# Designing an antibody against an alphaproteobacterial acyl carrier protein

The site on this acyl carrier protein from Alphaproteobacteria posed a largely polar problem. Its helices presented amides, positive charges and negative charges close together, beside a loop with exposed backbone. A binder had to satisfy those groups in place of water while finding enough surface to pack against.

Target sequence: MSADNVFQRLSQVISRELGCDISDIHRDTSADDIDGWDSLAHARLILKIEEVFDLRLPGDKLFELDNVGDLVVLVSDAQG

Starting antibody Fv: VH: QVQLQQWGAGLLKPSETLSLTCGVYGEFFSNLLYSWVRQPPGKRLEWIGEIFNSGSTDYHPSLKSRVTISLDMSKNQFSLNLTSVTAADTAVYFCARQANEKNLVFGPWGQGTLVTVSS VL: DIQMTQSPSFVSASVGDRVTITCRASQGINSWLAWYQQKPGKAPKLVIYAASNLQSGVPSRFSGSGSGTEFTLTISSLQPEDFATYYCQHYRGHISFGQGTKLEIK

Here is the predicted structure of the unmutated complex.
């Protein structure tokens, strides 16, 4: 899956799980930019991403994400 | 303009597999999300699941063990398989497009297929 | 999961009447709610998206309002072609629809 396809699918998943506008999601969007993206919501979102992409993300790197772009890279690497 | 047309068998016996296909015309199956939705007679619409152009799927949890949505990029088509049907699966089945632009609202839709599962 | 409850279930009204249909969400959904019109034997048709935005080609007599948990669809002057069943839909988590409001013209 291309990085653009990963971003588009992630945006759909994030919008659906958090109840936010897809158009507000960009690669530089951080959790602080979206209402309701707290640590519990983050954990649920990661589980949903793992389910939708049929993969497992490295847990140690989930703590270091600054924005959606970092998440795109992490998902793309895990598809490897 | 984008149009969806759907086809498949409409009369099934219990335990058979429901199989429907939806063709997408007027656009390629890319960067978009396509869904199956059903409506039992006299009841509300029920989302079954979705497929992205990568083959990534998401399904309603109540149906996940029995449902498969697949795509055929070469024919610009996607399909629904629902195994082990019962009378509770009798409904009009629709395929539909979802658009990011309007935050995943549905439209356009296929014409609908009445699927009846005999008792 | 978020449940959607519509009221009323049924409306009988005359041409020219103002009609209001309400949809309630069991949890907050911001403004991420759509309204669909469905006529017998047809697929649903989008009327309103993001609570208040009118879909292209839909007459201006239709309007939507609300945020959070309570939303309304209003038809300011009912026309004969408006008889249908109307559904609200949220798109948070597992997508779901309201149970519908059937609008009949007297």
């Amino acid at each position: 899956m291309s990085a653009d396809n990963v971003f588009q699918r992630l945006s759909q998943v994030i919008s659906r799980e958090l109840g936010c506008d897809i158009s507000d999601i960009h690669r530089d969007t951080s959790a602080d930019d979206i209402d309701g993206w707290d640590s519990l919501a983050h954990a649920r979102l990661i589980l949903k991403i793992e389910e939708v992409f049929d993969l497992r993300l490295p847990g140690d790197k989930l703590f270091e994400l600054d924005n959606v772009g970092d998440l795109v890279v992490l998902v793309s690497d895990a598809q490897g | 303009q984008v149009q969806l047309q759907q086809w498949g068998a409409g009369l099934l016996k219990p335990s058979e597999t429901l199989s429907l296909t939806c063709g997408v015309y007027g656009e390629f199956f890319s960067n978009l999300l396509y869904s199956w939705v059903r409506q039992p007679p006299g009841k509300r619409l029920e989302w079954i699941g979705e497929i992205f152009n990568s083959g990534s799927t998401d399904y309603h949890p109540s149906l996940k063990s029995r449902v498969t949505i697949s795509l055929d990029m070469s024919k610009n088509q996607f399909s629904l398989n629902l195994t082990s049907v019962t009378a509770a699966d009798t409904a009009v089945y629709f395929c539909a497009r979802q658009a990011n632009e309007k935050n995943l609202v549905f439209g356009p839709w296929g014409q609908g297929t009445l699927v009846t599962v005999s008792s | 999961d978020i449940q959607m409850t519509q009221s009323p279930s049924f409306v009988s009204a005359s041409v020219g009447d103002r009609v209001t249909i309400t949809c309630r969400a069991s949890q907050g959904i911001n403004s991420w709610l759509a309204w669909y019109q469905q006529k017998p034997g047809k697929a649903p048709k989008l009327v309103i998206y993001a609570a208040s935005n009118l879909q292209s080609g839909v007459p201006s007599r239709f309007s939507g309002s609300g945020s959070g948990t309570e939303f309304t669809l209003t038809i300011s002057s009912l026309q004969p072609e408006d008889f249908a069943t109307y559904y609200c839909q949220h798109y948070r988590g597992h997508i779901s629809f309201g149970q519908g409001t059937k609008l009949e013209i007297k």

Heavy and light chain residues carry the prefixes H: and L:, and target residues have none. Numbering runs sequentially along each chain and follows no antibody scheme. All structures and outcomes here were predicted by a structural model and were not verified by measurement.

In the starting design, H:F52 lay against N5, Q8, R9 and Q12. H:E50 formed salt bridges with R9 and R16, H:D58 with K48, and H:K64 with E51. CDR-H3 reached Q8, Q12, S15 and I22, while the light chain met R16 and the loop from G19 to D21. Each round altered the incumbent, the best design up to that point.

## Round 1: H:N53->D

Swapped into the incumbent, the H:N53->D change was predicted to impair binding severely. H:N53, in CDR-H2, had only grazed N5, and the variant had no reliable docked position. Aspartate has nearly the same shape as asparagine, so the added charge or lost hydrogen-bond donor may have mattered, but so faint a contact did not explain the result.

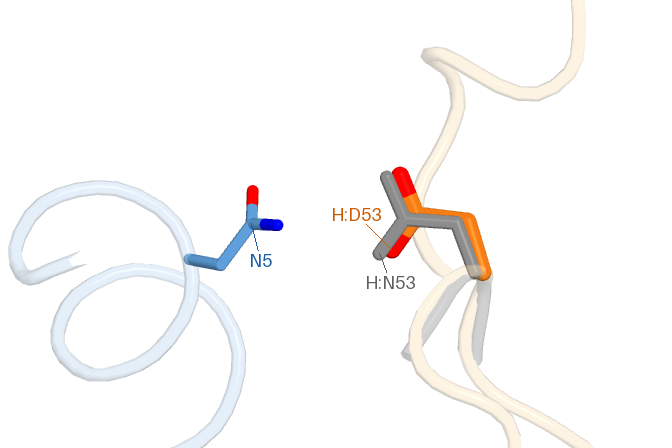
H:N53->D near N5, overlaid on the earlier pose, with the old side chain gray, the new one orange and target residues blue. The close-ups each come from a single predicted structure, whose polar contacts are dashed; the description keeps to bonds found in a majority of the models.

## Round 2: H:F52->P, H:N103->T, L:G93->Q

Relative to the incumbent, H:F52->P, H:N103->T and L:G93->Q made a much poorer predicted binder. The model could not place it with confidence. The changes removed the ring lying on the target helix, the amide bonded to S15 and the C20 and I22 backbone, and the glycine whose backbone bonded to that of R16. Any of these could have been responsible.

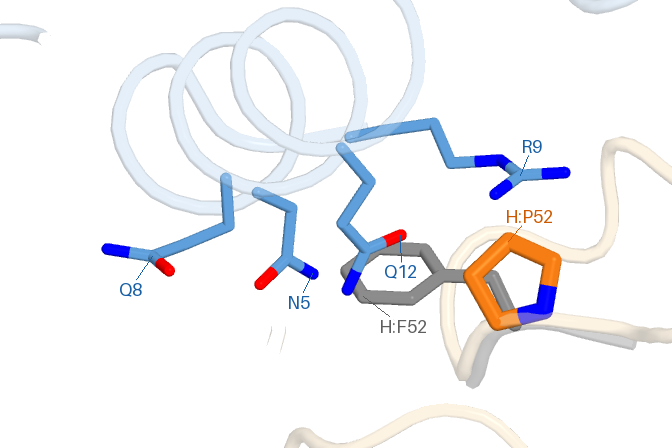
H:F52->P overlaid on the earlier pose, with N5, Q8, R9 and Q12.

## Round 3: H:L33->S, H:F52->D, H:N53->M

For the variant with H:L33->S, H:F52->D and H:N53->M, computed affinity was far below the incumbent's. No dependable pose emerged. H:L33 and H:F52 had both rested on Q12, and small polar replacements probably left that stretch of helix uncovered, although the changes were not separated.

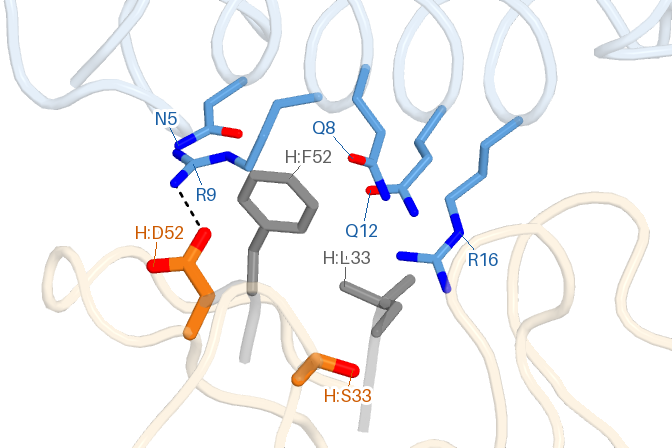
H:F52->D and H:L33->S, with N5, Q8, R9, Q12 and R16.

## Round 4: H:N103->S

When H:N103->S was made, predicted binding went down sharply. The binding geometry became uncertain. This CDR-H3 asparagine had hydrogen-bonded to S15 and the backbone of C20 and I22. Serine is also polar, but its shorter side chain probably could not span those partners.

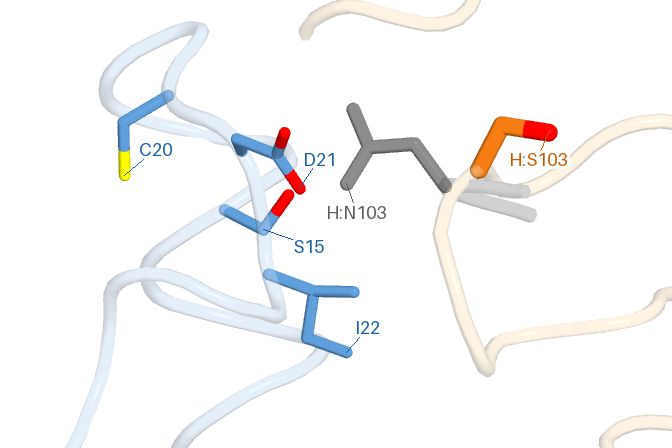
H:N103->S beside S15, C20, D21 and I22.

## Round 5: H:F52->R

Carrying H:F52->R, the binder formed a modelled interaction far weaker than the incumbent's. It found no convincing pose. Phenylalanine had offered a flat, neutral face to N5, Q8, R9 and Q12. Arginine likely sacrificed that fit while bringing a positive charge close to R9.

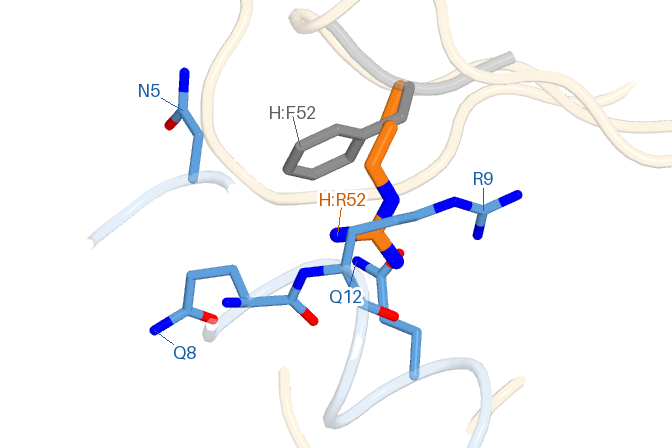
H:F52->R overlaid on the earlier pose, with N5, Q8, R9 and Q12.

## Round 6: H:N31->D, H:A99->P, L:R92->K

Together, H:N31->D, H:A99->P and L:R92->K were predicted to weaken binding greatly. H:N31 had brushed N5 and Q8, H:A99 had made no lasting contact, and L:R92 had lain against G19. Proline might have distorted CDR-H3, but without a trustworthy pose the cause remained open.

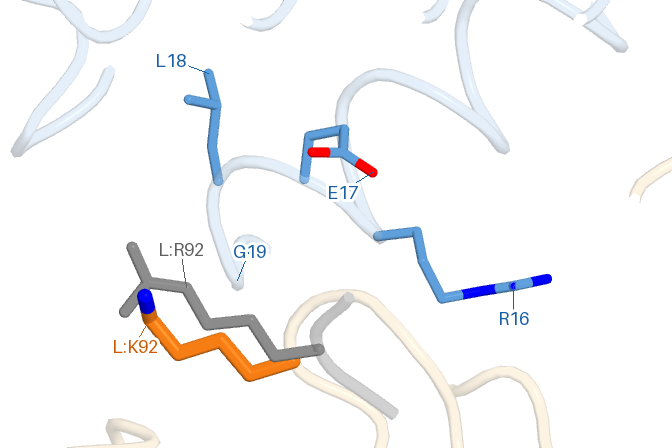
L:R92->K overlaid on the earlier pose, with R16, E17, L18 and G19.

## Round 7: H:D58->E, H:N103->D, L:Y91->G

Introduced into the incumbent, H:D58->E, H:N103->D and L:Y91->G heavily impaired predicted binding. The complex was again unresolved. The changes lengthened the acid paired with K48, removed a ring that skimmed R16, and took away the H:N103 amide. Aspartate cannot donate hydrogen bonds to backbone carbonyls, a plausible cost that this combination did not isolate.

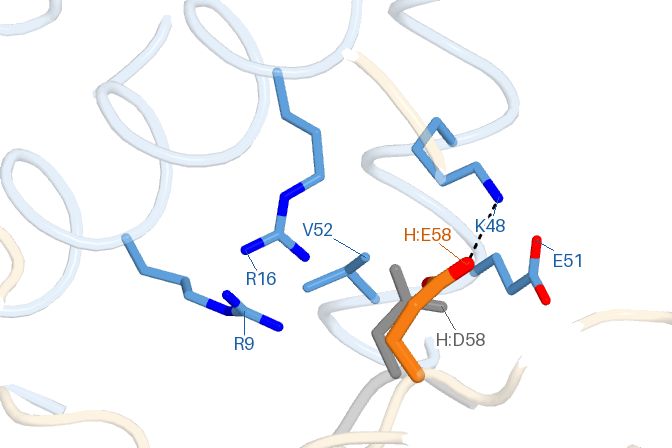
H:D58->E among R9, R16, K48, E51 and V52.

## Round 8: H:G55->S

Compared with the incumbent, H:G55->S gave a better predicted binder. Glycine had made no stable contact, and serine only just reached M1. Nearby, H:F52 took over from H:S54 against M1, and H:S56 settled onto R9. H:N103 lost its bond to C20, and H:L104 left I22. The benefit may have come from serine adjusting the CDR-H2 turn. This variant became the incumbent.

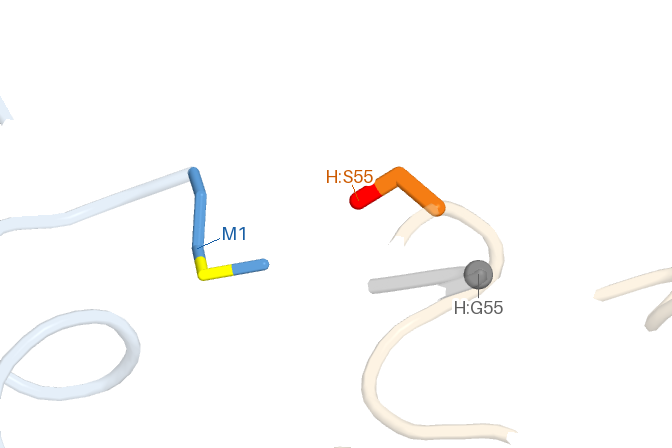
H:G55->S near M1.

## Round 9: H:K102->N, L:W32->I, L:Y91->S

With H:K102->N, L:W32->I and L:Y91->S, modelled affinity was higher than the incumbent's. L:I32 kept the packing on C20 and D21 but gave up tryptophan's contact and hydrogen bond with G19. Neither residue at H:102 held a contact, and L:91 still only skimmed R16.

Elsewhere, H:N103 bonded to D21, H:L104 returned to I22, and L:I95 packed against R16. Smaller side chains may have let the loops resettle, though no single change could be credited. All three were carried forward.

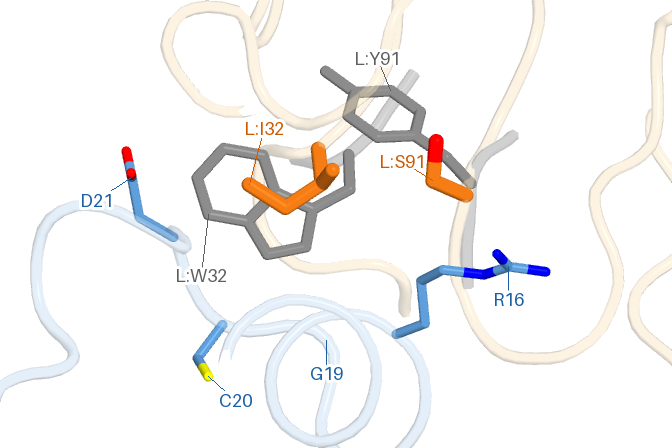
L:W32->I and L:Y91->S, with R16, G19, C20 and D21.

## Round 10: L:I32->M

With L:I32->M in place, predicted binding stayed about level. Isoleucine had covered C20 and D21, whereas methionine covered G19 and C20. One nonpolar contact with the loop seemed as useful as the other, and the incumbent was retained.

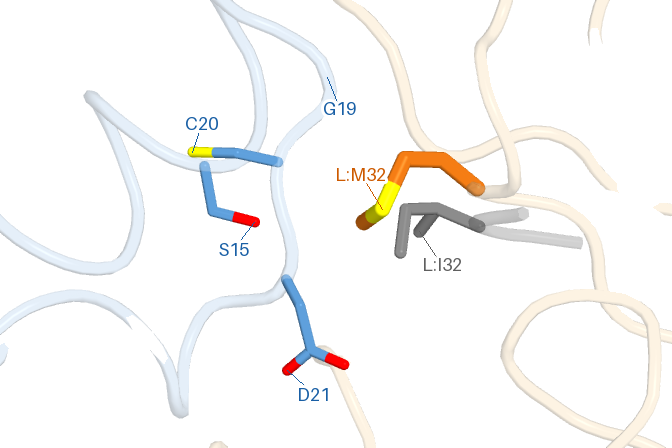
L:I32->M beside S15, G19, C20 and D21.

## Round 11: H:S56->H, H:L104->I, L:I95->P

Bearing H:S56->H, H:L104->I and L:I95->P, the binder was expected to interact far more weakly than the incumbent. Histidine leaned on M1 and F53, abandoning serine's hydrogen bonds to R9 and the V52 backbone. H:L104 had packed on Q12, R16 and I22, while isoleucine, branched nearer the backbone, made only glancing contacts. L:P95 still met R16.

H:Q98 gained a bond to R16, but H:D58 lost a salt bridge to it, H:F52 left Q8 and H:N100 left I22. The loosening at both H:56 and H:104 offered a likely explanation.

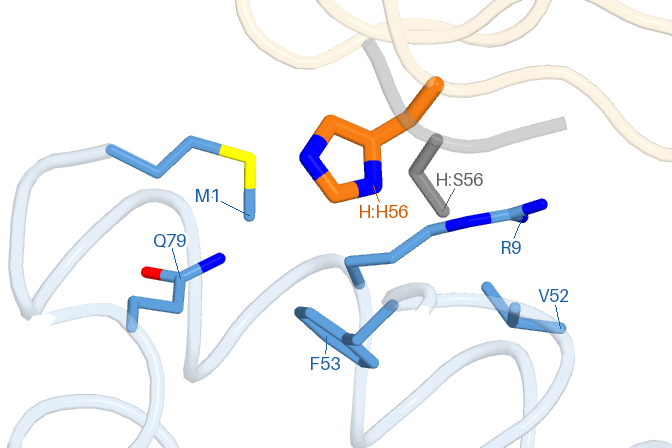
H:S56->H with M1, R9, V52, F53 and Q79.

## Round 12: H:F52->Y, H:S56->K, L:S91->L

In the calculations, H:F52->Y, H:S56->K and L:S91->L weakened binding drastically. No credible pose remained. Tyrosine added a hydroxyl to a closely surrounded ring, and lysine put a long cation where serine had bonded to R9. L:S91 had hardly met R16. Crowding or repulsion in CDR-H2 was plausible but unproven.

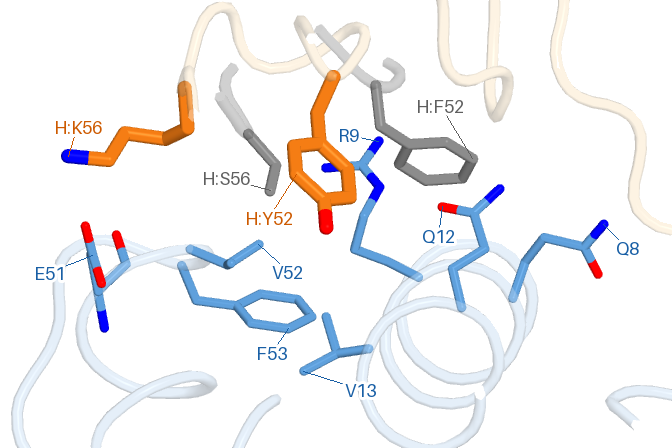
H:F52->Y and H:S56->K, with nearby residues including Q8, R9, Q12 and V52.

## Round 13: H:F29->D, L:I32->M, L:S91->Y

Added to the incumbent, H:F29->D, L:I32->M and L:S91->Y boosted predicted binding. H:29, in CDR-H1, stayed clear of the target, methionine moved the L:32 contact from C20 and D21 to G19, and the restored L:Y91 only grazed R16. H:L33 gained packing on Q12, and H:N53 packed against and bonded to N5. H:N100 let go of Q12 and I22, and H:D58 lost its bridge to R16.

Because L:I32->M alone had been neutral, the gain probably involved one or both of the other changes, acting indirectly. This variant became the incumbent.

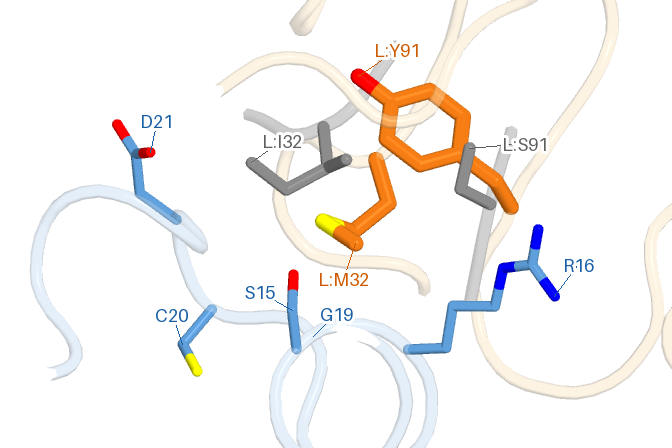
L:I32->M and L:S91->Y, with S15, R16, G19, C20 and D21.

## Round 14: H:N53->Y

Relative to the incumbent, H:N53->Y produced a roughly equivalent predicted binder. Tyrosine kept the packing on M1 and N5 but lost the hydrogen bond to N5. Its larger surface may have compensated. The incumbent kept its asparagine.

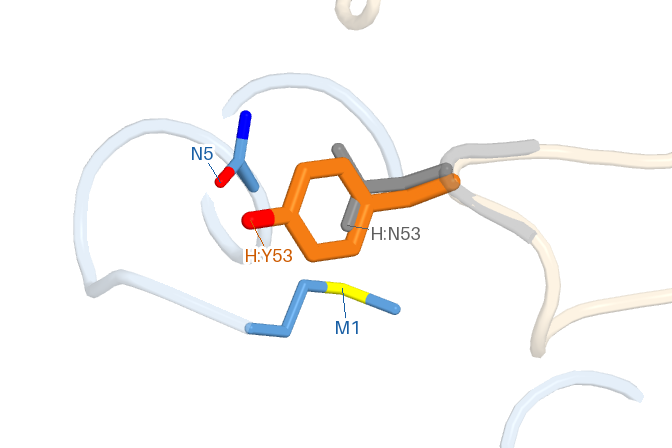
H:N53->Y beside M1 and N5.

## Round 15: H:L33->Y, H:N53->E, H:N103->D

The variant with H:L33->Y, H:N53->E and H:N103->D had much lower computed affinity than the incumbent. Tyrosine kept Q12 and added packing and a hydrogen bond with R9, while glutamate preserved the M1 and N5 contacts. H:N103, by then only grazing I22, gave way to an aspartate grazing Q12.

New backbone bonds formed to Q8 and Q12, but H:F52 came off Q12, and H:N31 lost its bond to N5 and its packing on Q8. The bulkier H:Y33 may have displaced its neighbours, or the added acids may have been costly to shield from water.

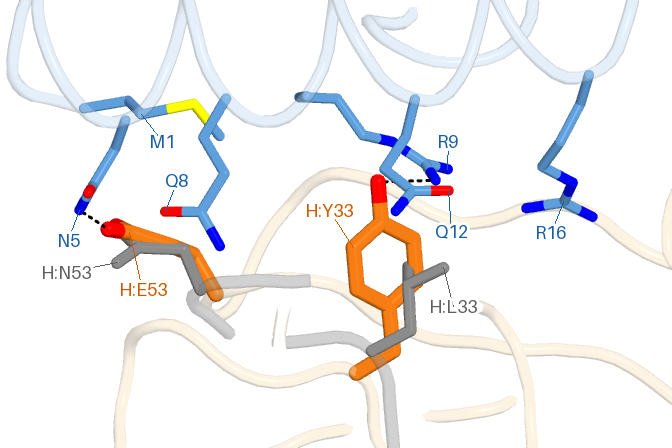
H:L33->Y and H:N53->E, with M1, N5, Q8, R9, Q12 and R16.

## Round 16: H:S56->P, H:D58->E, H:E101->Y

Once H:S56->P, H:D58->E and H:E101->Y were made, predicted binding fell steeply. Proline rested on V52, F53 and D54 but lacked serine's hydrogen bonds. The longer H:E58 reached R9 and R16 as well as K48, and H:Y101 kept the backbone bond to Q8 without packing on it.

H:L104 and L:G93 gained contacts with R16, while H:N53 lost packing on N5, H:Q98 its bond to Q12, and H:N102 its contact with S23. The extra salt bridges apparently could not offset these losses.

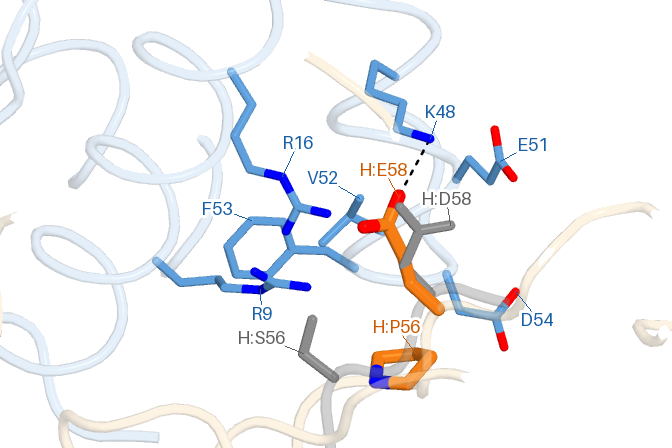
H:D58->E and H:S56->P, with nearby residues including R9, R16, K48 and V52.

## The resulting design

The best design came from round 13. It differed from the start by H:F29->D, H:G55->S, H:K102->N and L:W32->M, and was predicted to bind far better, with a confidently modelled interface.

Final sequences: VH: QVQLQQWGAGLLKPSETLSLTCGVYGEFDSNLLYSWVRQPPGKRLEWIGEIFNSSSTDYHPSLKSRVTISLDMSKNQFSLNLTSVTAADTAVYFCARQANENNLVFGPWGQGTLVTVSS VL: DIQMTQSPSFVSASVGDRVTITCRASQGINSMLAWYQQKPGKAPKLVIYAASNLQSGVPSRFSGSGSGTEFTLTISSLQPEDFATYYCQHYRGHISFGQGTKLEIK

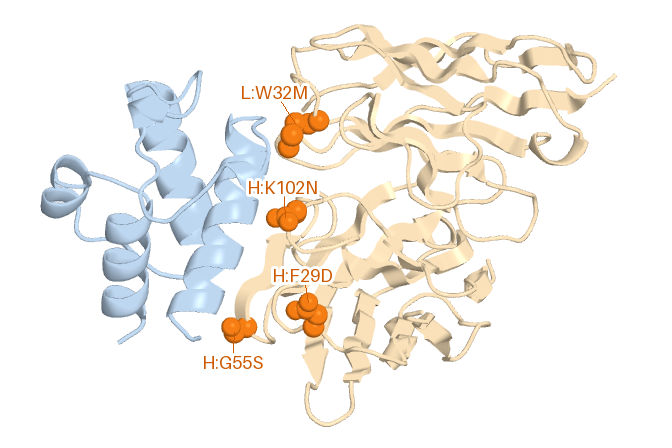
The final complex, with the target pale blue, the binder pale orange and side chains that differ from the start as orange spheres.

## What the predictions favored

The predictions favored nonpolar cover on the target's first helix: phenylalanine at H:52 across M1, N5, Q8, R9 and Q12, with leucines at H:33 and H:104 against Q12. Around this lay matched charges, H:E50 with R9 and R16, H:D58 with K48, and H:K64 with E51, although H:E50 and H:K64 were never varied. A small hydroxyl at H:56 bridged R9 and the V52 backbone, and serine was preferred to glycine at H:55.

At the target loop, L:N30 and L:R92 bonded to backbone, as did L:G93 at R16, and L:32 accepted isoleucine or methionine. Asparagine was the safest choice at H:103, though its contacts faded in later designs. H:53 suited neutral asparagine or tyrosine.

The clearest changes to avoid, each tested alone on the starting design, were arginine at H:52, aspartate at H:53 and serine at H:103. Every variant that replaced H:S56 or H:D58 also fared badly, but always alongside other changes. Extra salt bridges or hydrogen bonds did not by themselves signal better predicted binding, and the gains came from changes at the margins that left the central packing intact.